# Shaping a minibinder against a Peptoniphilus nitroreductase family protein

A phenylalanine stands out on one helix of the target, a nitroreductase family protein from Peptoniphilus, with nonpolar and charged neighbors around it. The binder is an 80-residue miniprotein. All structures and binding effects here come from computation, not measurement.

Target sequence: MEINNFETLENYGVFDVFSSVRYAPSHKNFQPWRFVLKGSEVHAYMVKSDEDSRSLIDMGVILFYMEEMLKTMGIEKKWTIDLKDDGKYYYIGSFTL

Starting binder: MEEEEIDDEFSGILARRAYDYVKAVLRPALNSDSISEEAREIIEEYIEDDDDDDEKISYFYRVVVVHFLPIFYFLRLLRQ

Here is the predicted structure of the unmutated complex.
């Protein structure tokens, strides 16, 4: 988890969603996801590995998990998917808080 | 008895929605030049099967029921 502005997450009322990401299931518990907060935009990245196909499935699972948790809080937000190679990571997508 | 039925129905709906969502998220990856051919082949097989794959859905059921359902239930209790 690479979000480095927890106070901002609390201000938007979504801290519980991001704090629970560490408990989400993944293949071999690899937890390939990384999230970066830029202003009000959350960006999702995937760590590259020998098992990218499994990690891509794990990314789908974590994005679904977060959308469903946001819904339980009354927040209807959807990820915009835009897969790009970004060096050490694949960029997956974003949503605006 | 009645509580168990509700939990099973909810778990099944959630597992199916997770499966469908993952297919929708992975579909743009098929158009990317950035993934390996091996990964592309796996993704193509996963999302382009016209029949529901009981093994794939069973996998998502186990993932959702074991890991996500307790968290969703806990969060709902906090919001009471």
């Amino acid at each position: 988890m690479e979000i480095n502005n927890f106070e901002t997450l609390e201000n938007y009322g979504v801290f519980d969603v991001f704090s629970s990401v560490r408990y989400a299931p993944s293949h071999k518990n690899f937890q390939p996801w990384r999230f970066v907060l830029k202003g009000s935009e959350v960006h999702a990245y995937m760590v590259k590995s020998d098992e990218d196909s499994r990690s891509l499935i794990d990314m789908g699972v974590i994005l679904f998990y977060m959308e469903e948790m946001l819904k339980t809080m009354g927040i209807e937000k959807k990820w915009t998917i835009d897969l790009k190679d970004d060096g050490k990571y694949y960029y997956i997508g974003s949503f605006t808080l | 008895m009645e509580e168990e039925e509700i939990d099973d129905e909810f778990s099944g709906i959630l597992a199916r929605r997770a499966y469908d969502y993952v297919k929708a998220v992975l579909r743009p990856a098929l158009n990317s030049d950035s993934i390996s051919e091996e990964a592309r082949e796996i993704i193509e097989e996963y999302i382009e099967d016209d029949d529901d794959d009981d093994e794939k859905i069973s996998y998502f059921y186990r993932v959702v029921v074991v890991h996500f359902l307790p968290i969703f239930y806990f969060l709902r209790l906090l919001r009471q």

Each variant makes substitutions in the reference, the best binder so far, and is compared with it.

## 1. I42E

Problem: I'm worried I42E might wreck binding. Should I be?

Solution: No, it should greatly enhance it. On binder helix 2, isoleucine only packs against target S53. Glutamate also hydrogen-bonds to it, plausibly a better match for a serine hydroxyl. This variant becomes the reference.

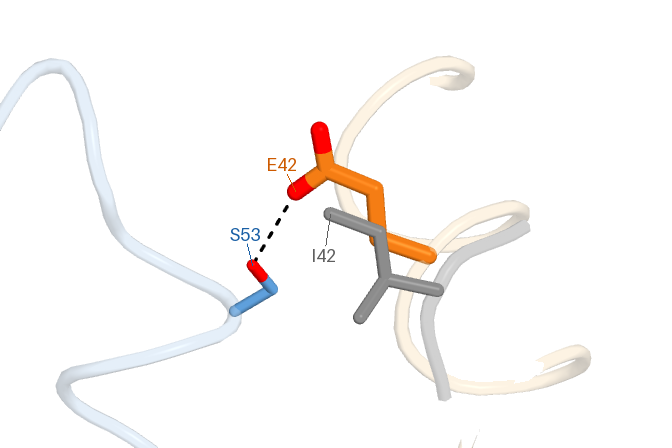
I42E beside target S53, with the old side chain gray, the new one orange and target residues blue. The close-ups each come from a single predicted structure, whose polar contacts are dashed; the text goes by what most predictions agree on, which may be fewer bonds.

## 2. Y46F

Problem: Does the Y46F variant bind more tightly than the reference?

Solution: No, less tightly, by prediction. Both rings pack against target I57 from helix 2. Elsewhere, binder S34 loses its hydrogen bond to the target D85 backbone, though the link to the missing hydroxyl is unclear.

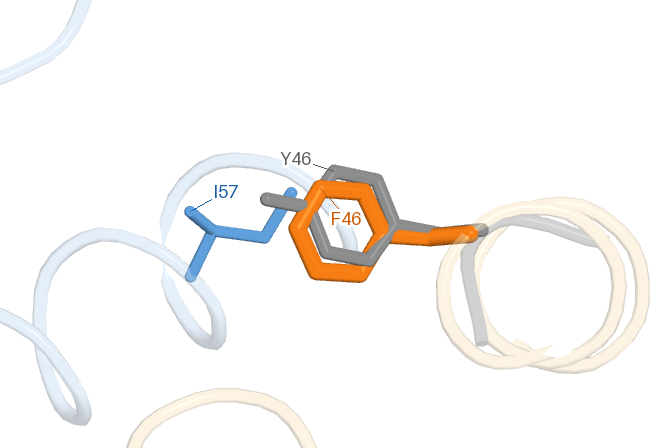
Y46F beside target I57.

## 3. I35A

Problem: True or false: I35A weakens binding.

Solution: True, predicted binding becomes much weaker. This loop isoleucine rests against target Y90, which alanine scarcely reaches. The ring probably needs a larger nonpolar partner.

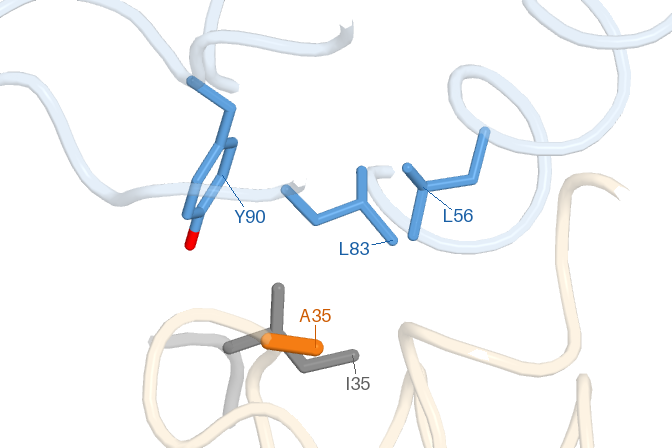
I35A near target L56, L83 and Y90.

## 4. I71V

Problem: Is binding preserved in the I71V variant?

Solution: Yes, essentially preserved in the model. The shorter helix 3 side chain trades target Y23 and Y65 for M69, apparently an even exchange. The reference stands.

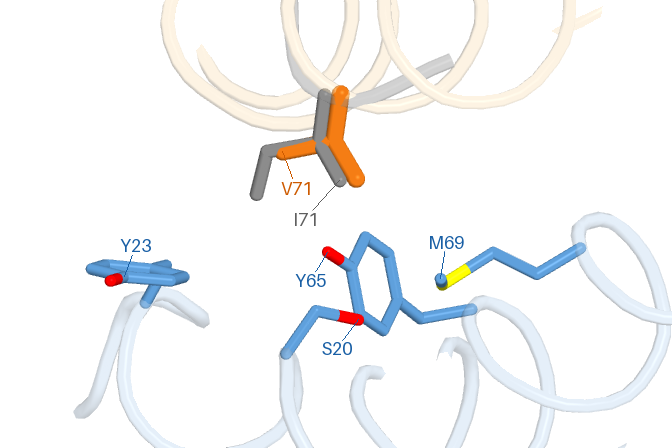
I71V near target Y23, Y65 and M69.

## 5. I43V, F68Y

Problem: Does combining I43V and F68Y improve binding?

Solution: No, it makes predicted binding worse. Valine on helix 2 still touches target S53. Tyrosine on helix 3 keeps target V61 and Y65 but exchanges F64 for A24 and P25. Its hydroxyl may suit these nonpolar surroundings poorly, but neither substitution is tested alone.

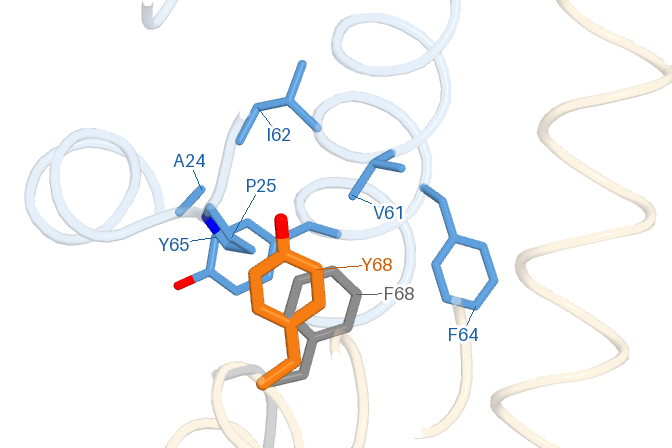
F68Y among target A24, P25, V61, F64 and Y65.

## 6. A18T, V22F, P28Y, A39S

Problem: If built, would the variant with A18T, V22F, P28Y and A39S beat the reference at binding?

Solution: Probably not; it would fall far short, and the model cannot place it reliably. In the reference, binder V22 on helix 1 lies against target I57, G60 and V61. Phenylalanine may not fit there, though any of these substitutions could contribute.

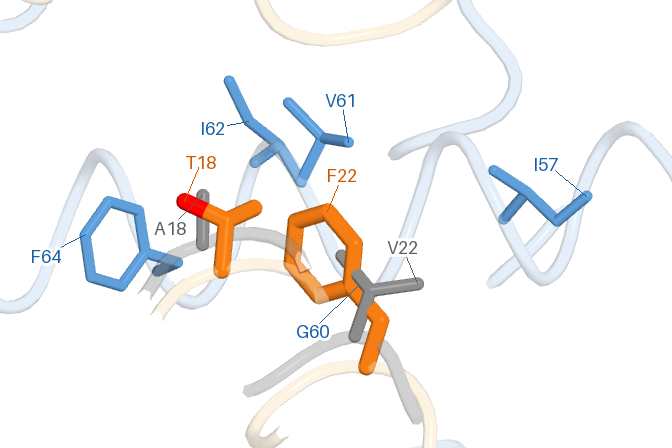
V22F and A18T near target I57, G60, V61 and F64.

## 7. A18L, S34A

Problem: Should I worry that A18L with S34A might wreck binding?

Solution: No, the pair should enhance it. On helix 1, leucine keeps alanine's contact with target F64 and adds V61. The loop alanine stays against target K84 and D85 but gives up serine's hydrogen bond. Extra nonpolar packing may outweigh that loss. Both substitutions enter the reference.

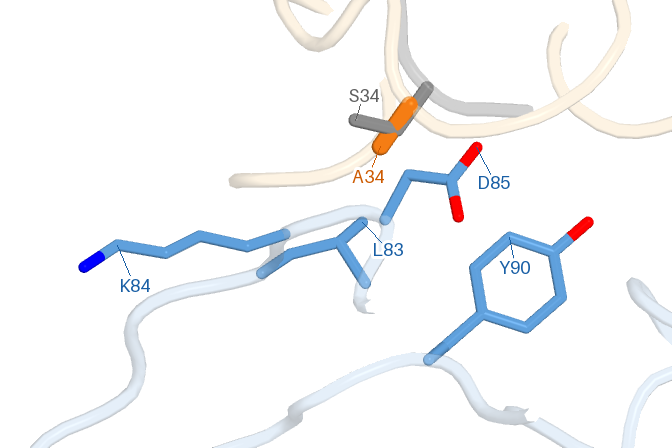
S34A near target K84 and D85.

## 8. A29Y, E42P, F68P, R79Y

Problem: Does the variant with A29Y, E42P, F68P and R79Y bind more tightly than the reference?

Solution: No, it is predicted to bind far less tightly. Binder Y29 gains packing against target L56, I81 and L83, but P42 loses the hydrogen bond to target S53, and binder positions 68 and 79 lose steady contact. The prolines may also disrupt their helices.

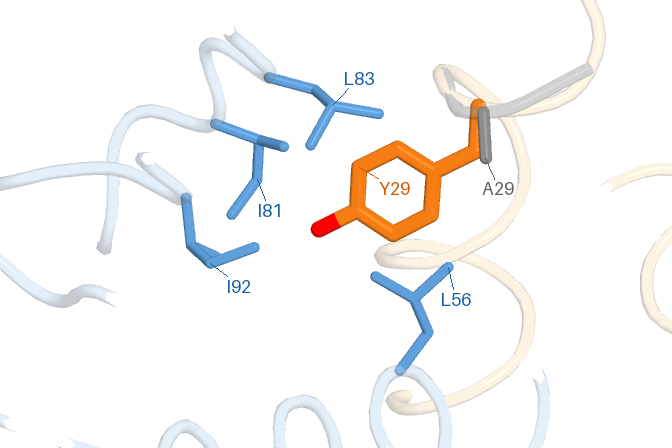
A29Y near target L56, I81 and L83.

## 9. Y21K, F68Y, I71F, F72H

Problem: True or false: Y21K, F68Y, I71F and F72H together weaken binding.

Solution: True, predicted binding weakens. Lysine on helix 1 forms a salt bridge with target E67 but loses G60 and L63. On helix 3, binder Y68 leaves target V61 and F64, binder F71 only grazes the surface, and H72 loses target E68 and M69. Thinner packing overall is a plausible cause.

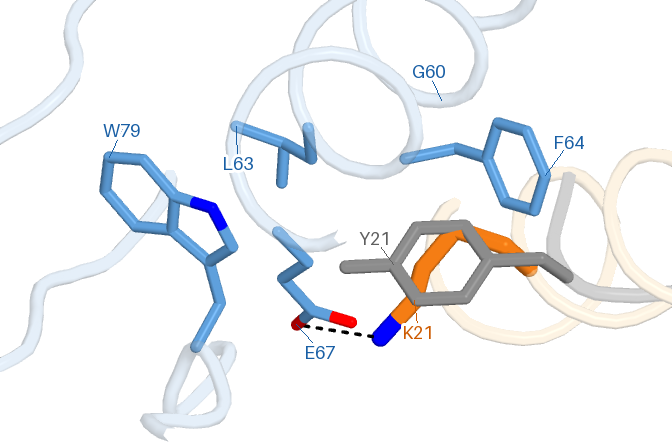
Y21K near target G60, L63, F64 and E67.

## 10. Y21W

Problem: Is binding preserved with Y21W?

Solution: Yes, it is predicted to hold about level. Tryptophan replaces tyrosine's hydrogen bond to target E67 with one to the G60 backbone and reaches target W79 and I81. Gains and losses seem to cancel, and the reference stays.

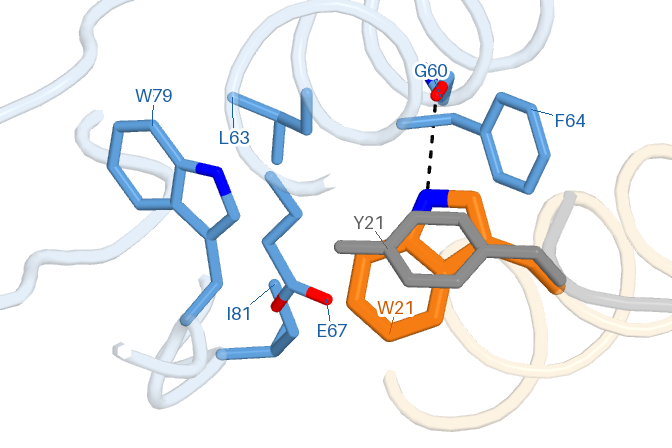
Y21W among target G60, E67, W79 and I81.

## 11. H67N

Problem: Does H67N improve binding?

Solution: No, it is roughly neutral in the model. Asparagine on helix 3 packs against target P25 as histidine does, so the ring appears dispensable. Histidine is retained.

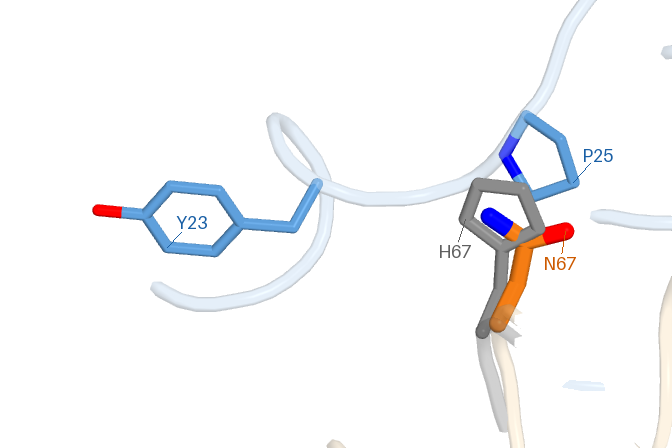
H67N near target Y23 and P25.

## 12. R17K, Y21K, V63I, F74R

Problem: If built, would the variant with R17K, Y21K, V63I and F74R outbind the reference?

Solution: Most likely, yes. Binder K21 forms a salt bridge with target E67, this time keeping G60, L63 and F64, so charge pairing plus retained packing may help. Binder K17 stays on target F64 but loses arginine's salt bridge to E68. On helix 3, binder I63 still touches target P25, and position 74 has no steady contact before or after. No substitution earns the credit alone, and all carry forward.

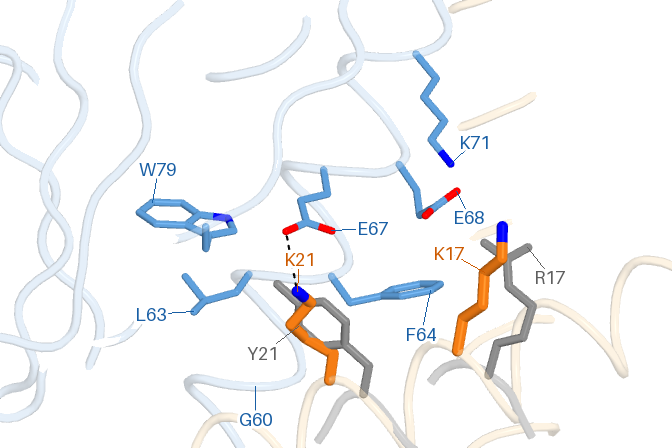
Y21K and R17K near target F64, E67, E68 and K71.

## 13. L14N

Problem: I'm worried L14N might wreck binding. Is that justified?

Solution: Yes, in that binding is predicted to worsen. Both side chains touch target F64 from helix 1, but a polar amide probably covers the ring less favorably than leucine.

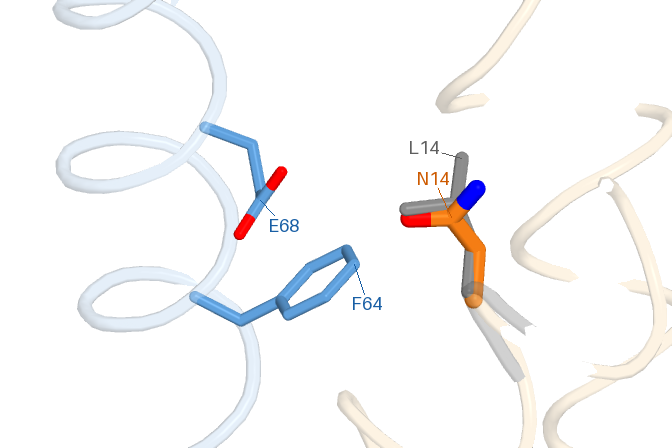
L14N near target F64 and E68.

## 14. E42Q

Problem: Does the E42Q variant bind more tightly than the reference?

Solution: No, about as tightly, by prediction. Glutamine keeps the packing and hydrogen bond with target S53, suggesting that negative charge is unnecessary. The reference is unchanged.

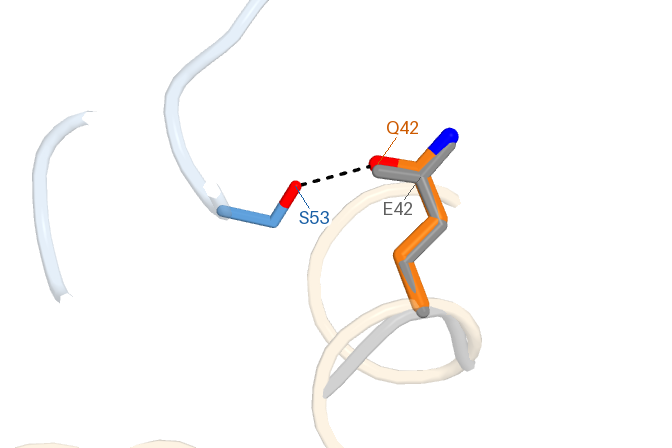
E42Q beside target S53.

## 15. E42D

Problem: True or false: E42D weakens binding.

Solution: False; predicted binding barely shifts. The shorter aspartate still hydrogen-bonds to target S53, so that bond seems to matter more than length. Glutamate stays.

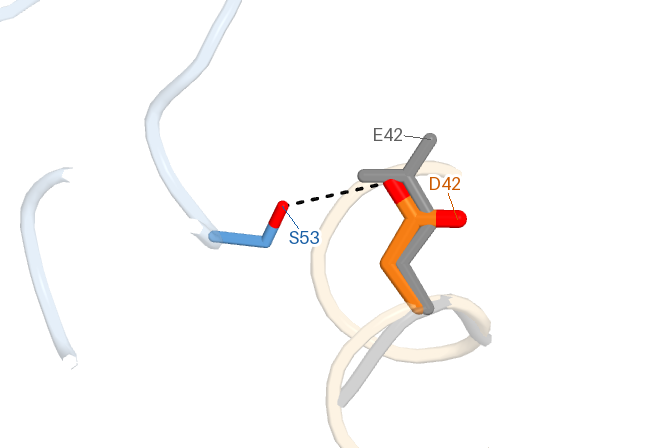
E42D beside target S53.

## 16. L18A, L26I

Problem: Is binding preserved with L18A and L26I?

Solution: No, it is predicted to drop. On helix 1, alanine loses leucine's contact with target V61, while isoleucine keeps target L56 and I57. This fits variant 7 in favoring leucine at binder position 18, though neither variant isolates it.

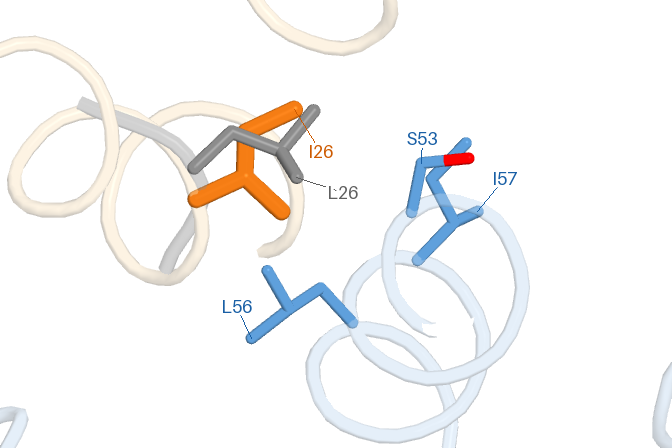
L26I near target S53, L56 and I57.

## 17. L14V, V22I, V25Y, L26R

Problem: Do L14V, V22I, V25Y and L26R together improve binding?

Solution: No, they make predicted binding far worse, with no dependable placement on the target. The original helix 1 residues cover target L56, I57, G60 and F64. Tyrosine may crowd this surface and arginine may bury a charge, but the causes cannot be separated.

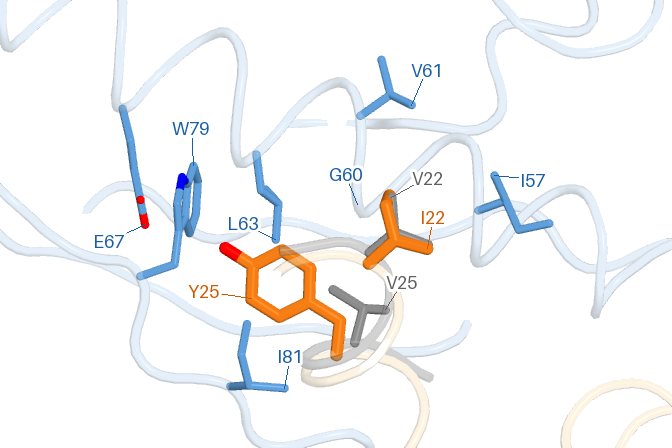
V25Y and V22I near target I57, G60, V61 and I81.

## 18. A39V

Problem: If built, would the A39V variant beat the reference at binding?

Solution: Probably not; they would be even. Valine on helix 2 packs against target D52 and S53, which alanine only brushes. Nonpolar contact with these polar residues may be worth little, and the reference stands.

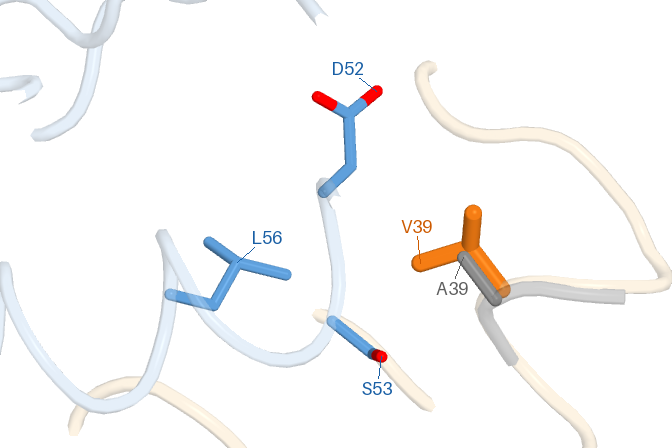
A39V near target D52, S53 and L56.

## The resulting design

Variant 12 is the best overall, carrying R17K, A18L, Y21K, S34A, I42E, V63I and F74R. It is predicted to bind far better than the starting binder, with a confidently modelled interface.

Final binder: MEEEEIDDEFSGILARKLYDKVKAVLRPALNSDAISEEAREEIEEYIEDDDDDDEKISYFYRIVVVHFLPIFYRLRLLRQ

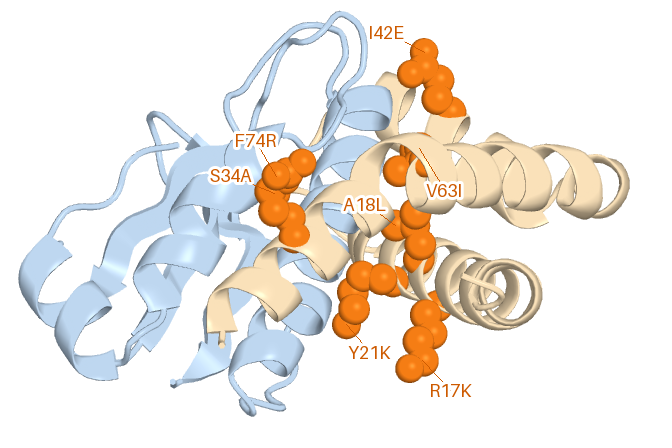
The final complex, with the target pale blue, the binder pale orange and side chains that differ from the start as orange spheres.

## What this target wants

The predictions favor a largely nonpolar helix 1 face along target L56, I57, G60, V61 and F64, with leucines at binder positions 14, 18 and 26 and compact valines at 22 and 25. Binder position 21 accepts an aromatic residue or a lysine paired with target E67.

Target S53 favors a hydrogen-bonding partner at binder position 42, whether glutamate, glutamine or aspartate. Target Y90 favors a sizable nonpolar residue at binder position 35, and tyrosine beats phenylalanine at 46. On helix 3, binder F68, I71, F72 and L75 cover the surface around target M69.

The predictions argue against asparagine at binder position 14 and alanine at 35. Less certainly, since these appear only in combinations, they discourage helix prolines, replacing binder F68, and bulky or charged residues at positions 22, 25 and 26.